# Minibinder mutations against an IS204/IS1001/IS1096/IS1165 transposase zinc-finger protein

The target is the transposase IS204/IS1001/IS1096/IS1165 zinc-finger domain-containing protein from Achromatium sp. WMS3, possibly a single domain of it.

Target sequence: MILQDNQVLSKLLGIPGLKINFISQDTNGDTIIRATSTLHGTKCHVCGEHICKPCASGPQIKLRHTPIWGNKTYIRITPLRYVCEHCANKSTTTQVVDWYEQKCSCTKKYEKHILLLLINSTIQDVSIKEDISYDVVEGILERNISSQISYNLYTYTTHRNNKEEIL

Starting minibinder sequence: DIYDRPMTIMQLMIHVLNVIAAIHNGILRDLDVGKQLVYNVLRAMKHNPRALPYVDEYRRKADDAKDLKELEEAADELVETLAEIKAQ

Predicted starting complex, target first:
Amino acid sequence: MILQDNQVLSKLLGIPGLKINFISQDTNGDTIIRATSTLHGTKCHVCGEHICKPCASGPQIKLRHTPIWGNKTYIRITPLRYVCEHCANKSTTTQVVDWYEQKCSCTKKYEKHILLLLINSTIQDVSIKEDISYDVVEGILERNISSQISYNLYTYTTHRNNKEEIL
Amino acid sequence: DIYDRPMTIMQLMIHVLNVIAAIHNGILRDLDVGKQLVYNVLRAMKHNPRALPYVDEYRRKADDAKDLKELEEAADELVETLAEIKAQ
């Protein structure tokens, strides 16, 4: 049985290659989805060969995702790790997936959600509405939009372009 | 028993979603156990005035399910009904 055969579960995340294991609410009423990657193996970061021999997993991470039926939503996942049998030093690599960047605290889909909310809004307003720090919103903007686009977005949302500052 | 206390529509949806996930992932393999899990949610729905009108319909659908695929389909419909209620 695969995720594609259940449309309710597929709508919940919109991320291919995930199996939903359990759904709960935390004490804040936020939705917590525990999931497991169904993708097989990864590319060794040292030699580039496809590897699939598992090794000890790292700690569970918690990634902010787009809301589900109006509630803040987080995905909890334990990143899969693999040992390279081709490298003499048995290097290890964490599985690379397309739906979040390693060391980021949110999914790429959530970053797109934030970028859309910034249209006709300020960083401060989005920070308050989404309950994330100003610095997190600013960081999402900088990673996903060029300097020229970021400048126009800032001036539009704070000053309605440079013409109001001239006046 | 948590199913004897009022639940929000979102809490009810989460309980049904976990039944669906358990069936979908092959962890829940016994139809009678699956039906009992759905009946527990239906009991909690009786305590929510917005969900109460749907209890008899989904009890009948769960009773009529001949296998886990049919039970999963009934549970899918229940989640969609609850989501529609929440959106009102």

All structures and binding effects described here are computed predictions, and none is an experimental measurement.

## Helix 1 and the target strand

The N25Y mutant is strongly disfavored by the calculation relative to the starting design, which serves as the first reference. N25, on binder helix 1, lies against target K19 and hydrogen-bonds to the backbone of target I20. With tyrosine there, no reliable binding arrangement emerges. A compact amide suits an exposed strand backbone, and the much longer aromatic side chain probably cannot make the same bond in the same space.

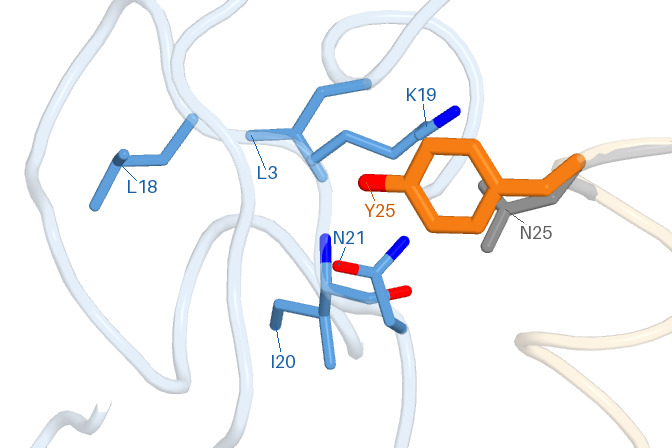
N25Y laid onto the earlier design's pose near target K19, I20 and N21, with the old side chain gray, the new one orange and target residues blue. Dashes in these pictures mark polar contacts in a single prediction; the text goes by what most predictions agree on, which may be fewer bonds.

The calculation also strongly disfavors N18D, in the same helix. Binder N18 touches target F22 and I23 and hydrogen-bonds to the I23 backbone, whereas the mutant cannot be placed on the target with confidence. Aspartate has nearly the same shape as asparagine, but it has no side-chain hydrogen-bond donor and carries a charge that is costly to bury. Shape alone appears insufficient here.

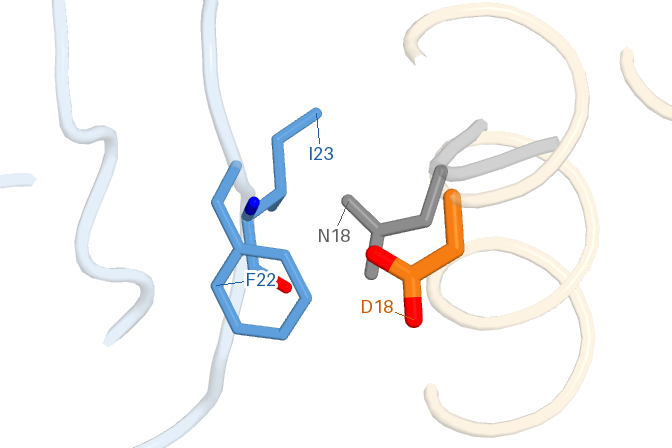
N18D laid onto the earlier design's pose, beside target F22 and I23.

N18F is likewise disfavored by a large margin, and its placement is again uncertain. Phenylalanine might seem a good partner for target F22 and I23, but it is bulky and its side chain cannot bond to the strand backbone. Both mutations remove the amide, which suggests that this group is what the position needs. The starting design remains the reference.

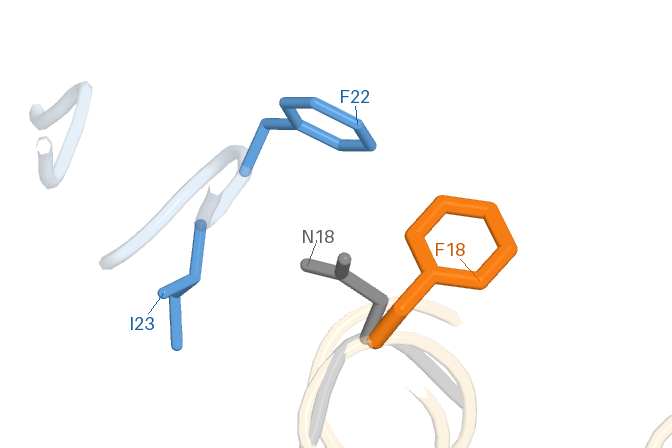
N18F laid onto the earlier design's pose, next to target F22 and I23.

A21V, also in helix 1, is favored by the calculation. The binder's alanine only grazes target L9 and I20, while valine rests against both and reaches target N21 as well. Its two extra methyl groups plausibly fill a small, largely hydrophobic gap between the binder helix and the target. On binder helix 4, E80 gains a salt bridge to target K11 and K86 gains a hydrogen bond to target N71. This mutant becomes the reference.

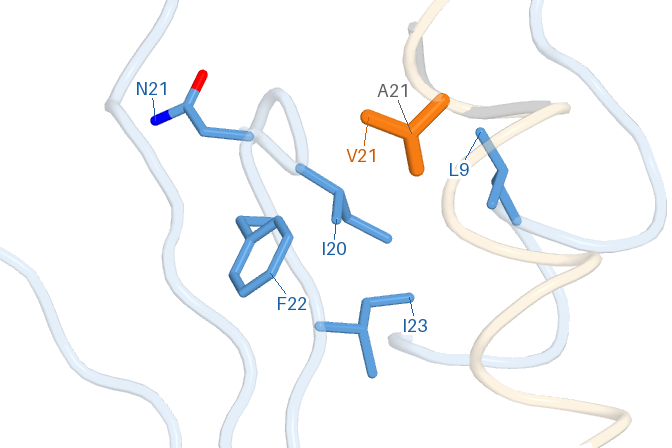
A21V among target L9, I20, N21, F22 and I23.

## Helix 3

Y58W leaves the calculated standing about the same. Neither the tyrosine nor the tryptophan at this position in binder helix 3 keeps a contact with the target, so the larger ring adds nothing evident to the interface. The reference retains Y58.

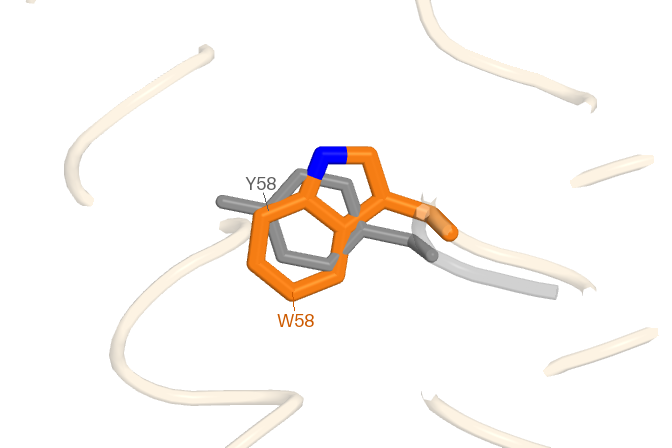
Y58W, with no target residue close enough to be drawn.

The calculation is similarly indifferent to P53R. Trading a rigid proline for a flexible, positively charged arginine is a substantial chemical change, but neither has a steady partner on the target from this part of helix 3. The mutation is not carried forward.

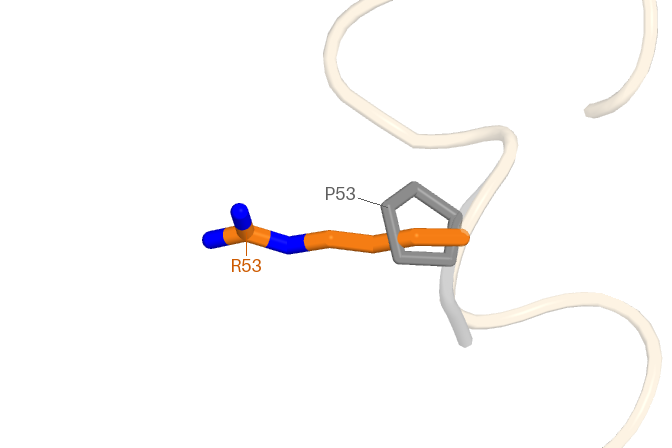
P53R, with no target residue near enough to appear.

## Helices 1 and 4 and the loop after helix 1

N18I is disfavored by the calculation against the A21V reference. The binder adopts a different pose, in which its I18 meets target L118, I119 and L141 instead of F22 and I23. Like aspartate and phenylalanine, isoleucine lacks the amide that bonds to the target's I23 backbone, and that loss may be what releases the original arrangement. New hydrophobic contacts on another patch do not compensate, so N18 stays.

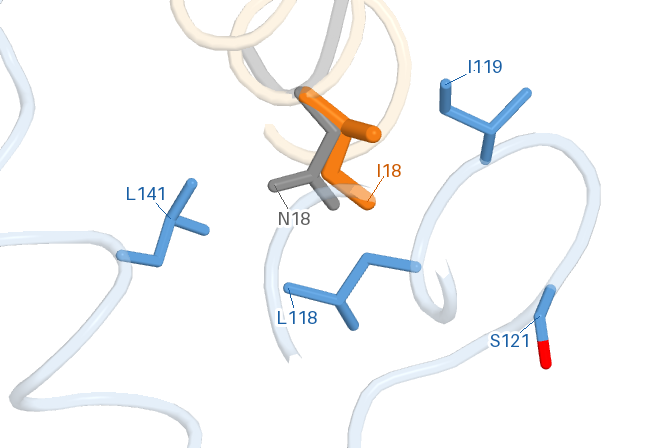
N18I near target L118, I119, S121 and L141, with the old binder laid onto the new pose.

For D76E, in binder helix 4, the calculation shows no clear preference. Aspartate hydrogen-bonds to target N6 and touches target V8, while the longer glutamate keeps only the V8 contact. The salt bridge from binder E80 to target K11 also disappears. Since both losses are tolerated, neither polar interaction seems essential. The reference keeps D76.

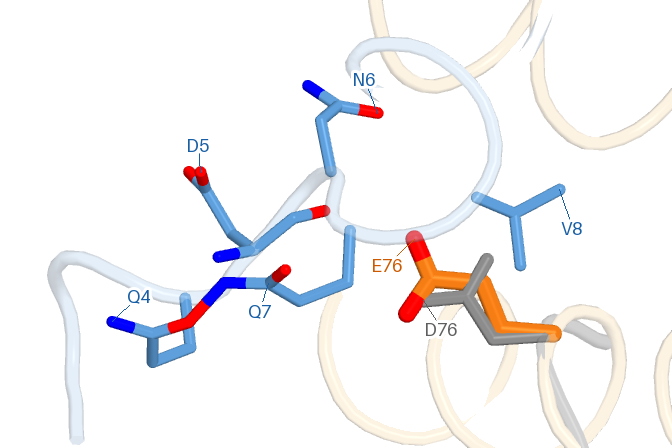
D76E alongside target Q4, D5, N6, Q7 and V8.

I27E is favored by the calculation and joins A21V in the reference. The position lies in the binder loop after helix 1, where neither residue holds a lasting contact with the target, so the contacts do not explain the gain. Glutamate may suit a loop better than a hydrophobic side chain, or it may feel a distant attraction to target K19, but both ideas are conjecture.

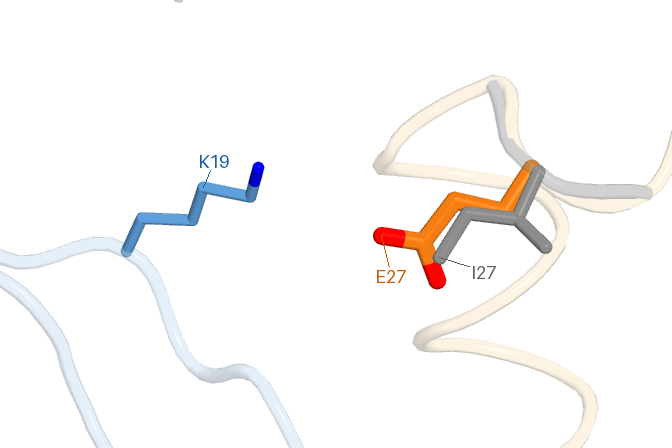
I27E in the vicinity of target K19.

I14D is heavily disfavored by the calculation. Binder I14, on helix 1, covers target I23, S24 and Q25, and the aspartate mutant yields no dependable pose. The likely cause is that a broad nonpolar surface gives way to a short, charged group, which would have to shed water to sit against the strand. The mutation is dropped.

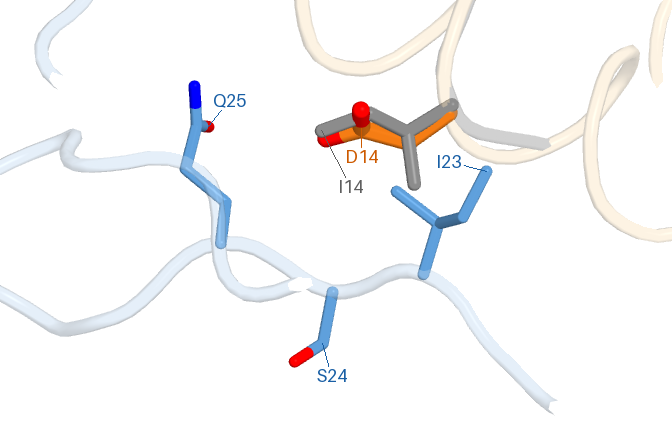
I14D laid onto the earlier design's pose, facing target I23, S24 and Q25.

## Helix 2

The calculation favors L37K, which enters the reference alongside A21V and I27E. Neither leucine nor lysine at this position in binder helix 2 engages the target steadily, leaving the result unexplained by interface contacts. As with I27E, a hydrophobic residue is replaced by a charged one, so an effect on the binder's own surface or fold is possible.

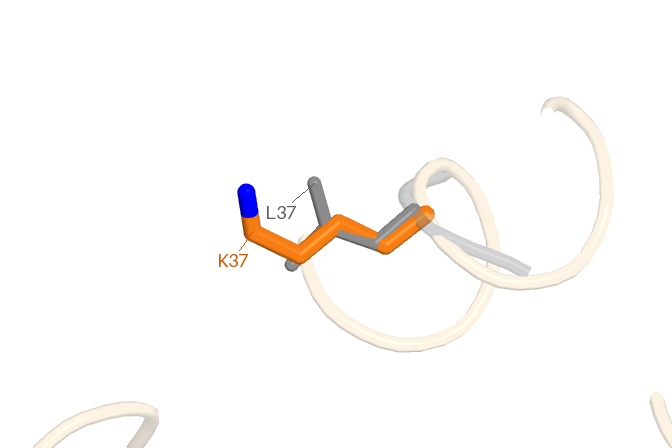
L37K, with no target residue within drawing range.

## Helix 4 and the target's N-terminal region

E72K is neither favored nor disfavored to any clear degree. Binder E72 hydrogen-bonds to target N6, whereas lysine only brushes that residue, and binder H24 loses its own contact with N6. Tolerance of a full charge reversal suggests that the predicted binding depends little on this bond. The reference is unchanged.

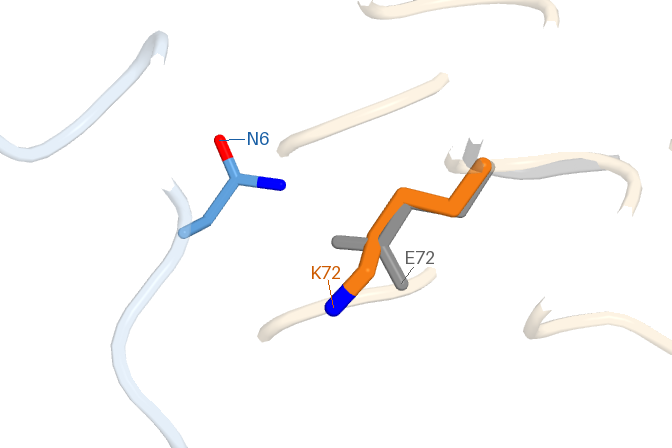
E72K beside target N6.

With E80D, the calculated outcome is again about level. In the current reference, binder E80 no longer holds the salt bridge to target K11 and makes only glancing contact with target V8. Aspartate keeps both the charge and that faint contact, so shortening the side chain has little to disturb. E80 is retained.

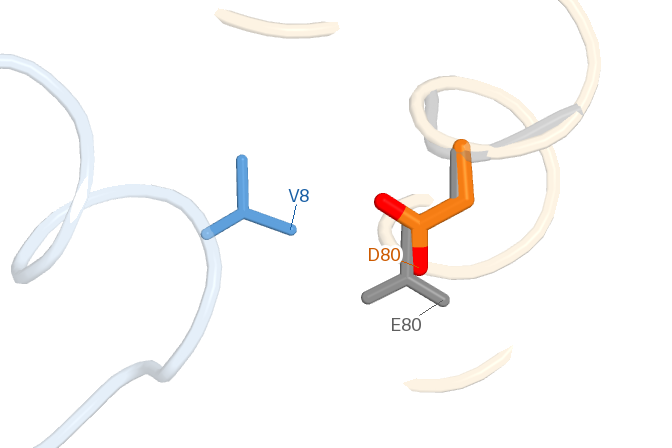
E80D near target V8.

E72V makes no appreciable difference to the calculation. The binder gives up the hydrogen bond to target N6, and valine leans against target L3 instead. One contact may offset the other, but the equally neutral E72K result suggests more simply that this position is permissive. The mutation is not kept.

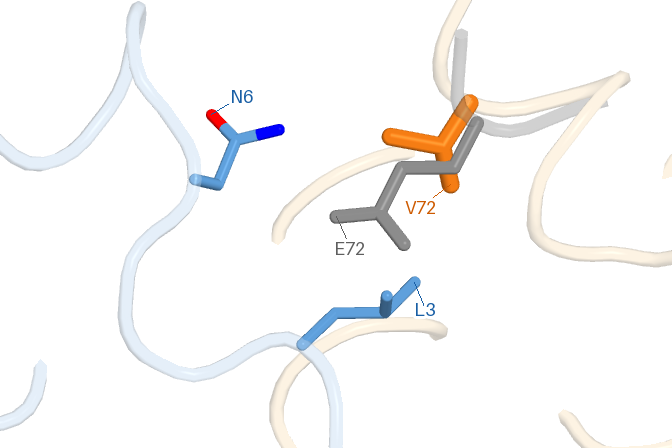
E72V with target L3 and N6.

## Helix 1 and the surface around target W69

L17R is strongly disfavored by the calculation. Binder L17 nestles against target I23 and W69, and with arginine in its place no trustworthy complex is predicted. The surroundings, which include target L9 and L12, are hydrophobic. A long, charged side chain would probably be both crowded and short of polar partners there, and the reference keeps its leucine.

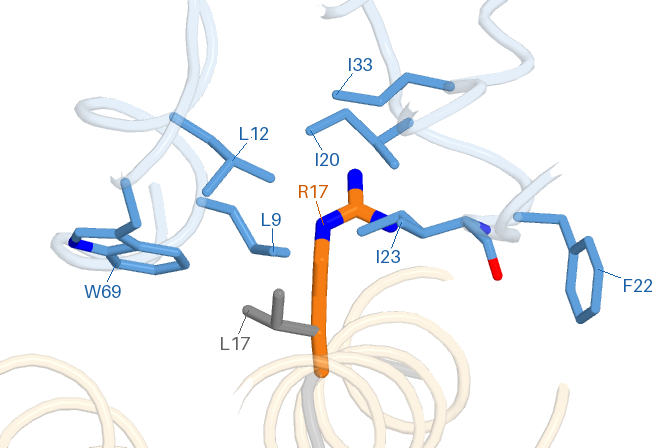
L17R laid onto the earlier design's pose, amid target L9, L12, I20, F22, I23, I33 and W69.

M13H, one helical turn away, is disfavored by the calculation and is not adopted. Histidine still touches target W69, as methionine does, but the surrounding contacts suffer. Binder L17 and V79 no longer reach W69, and binder K86 loses its hydrogen bond to the W69 backbone. Flexible, nonpolar methionine can mold itself to an indole ring, while the stiffer, more polar histidine may shift the tryptophan away from its other partners.

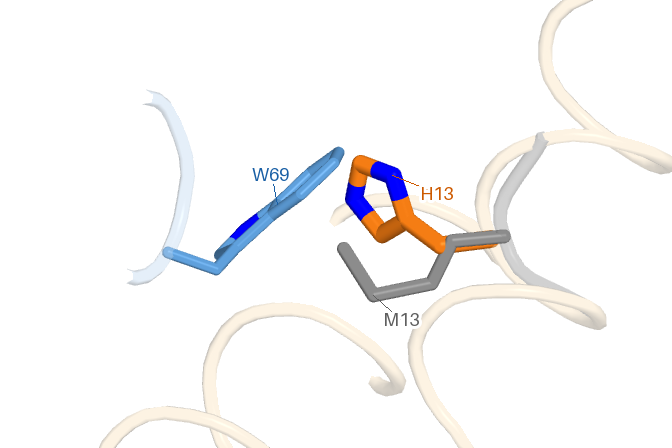
M13H against target W69.

The calculation disfavors L17V as well, though less severely than L17R. Valine preserves the contacts with target I23 and W69 and adds one with target L12, and the salt bridge from binder E80 to target K11 returns. However, binder N18 no longer lies against target I23, and binder K86 loses its hydrogen bond to target N71. A shorter, β-branched side chain may seat the helix less well than leucine does. Taken with L17R, this suggests that the site needs both nonpolar character and the right shape. L17 stays.

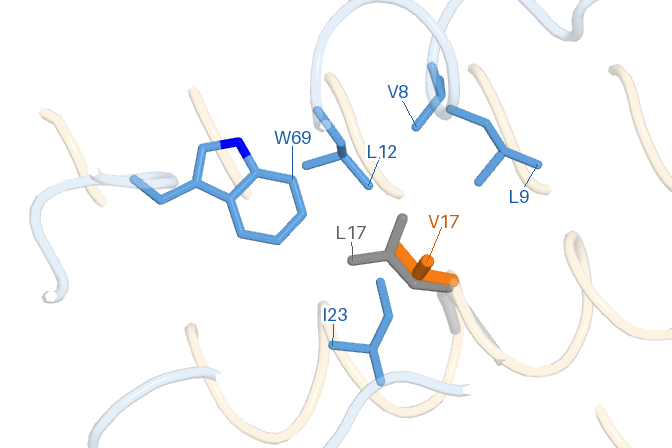
L17V surrounded by target V8, L9, L12, I23 and W69.

## What the target wants from a binder

The best design overall combines A21V, I27E and L37K. The calculation strongly favors it over the starting design, and its interface is predicted with confidence.

Final sequence: DIYDRPMTIMQLMIHVLNVIVAIHNGELRDLDVGKQKVYNVLRAMKHNPRALPYVDEYRRKADDAKDLKELEEAADELVETLAEIKAQ

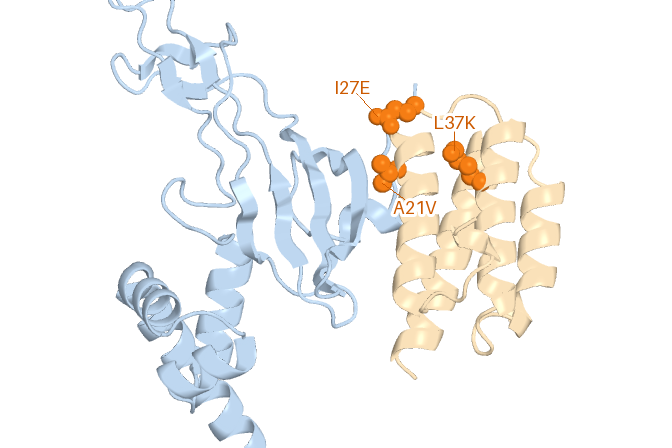
The whole final complex, with the target pale blue, the binder pale orange and the side chains that differ from the start as orange spheres.

The predictions favor a binder whose helix 1 lays nonpolar side chains along the target's strand and neighboring hydrophobic surface. Binder I14 covers target I23 to Q25, L17 fits between target I23 and W69, and M13 lies against W69. At position 21, valine is preferred to alanine for reaching target L9 and I20. Two small amides appear to fix the helix in place, with binder N18 bonding to the backbone of target I23 and binder N25 to that of target I20.

Binder M10, V79, A83 and K86 complete the enclosure of target W69, and binder I20 and H24 meet target L9, although these positions are untested by mutation. The acidic residues at binder positions 72, 76 and 80 tolerate the replacements tried, and their polar bonds appear dispensable. Outside the direct contacts, the predictions prefer glutamate at 27 and lysine at 37 to the original hydrophobic residues, for reasons that remain uncertain.

The changes to avoid, according to the predictions, are a buried charge at binder position 14 or 17, a rigid polar ring at 13, a shortened side chain at 17, and loss of the amide at 18 or 25.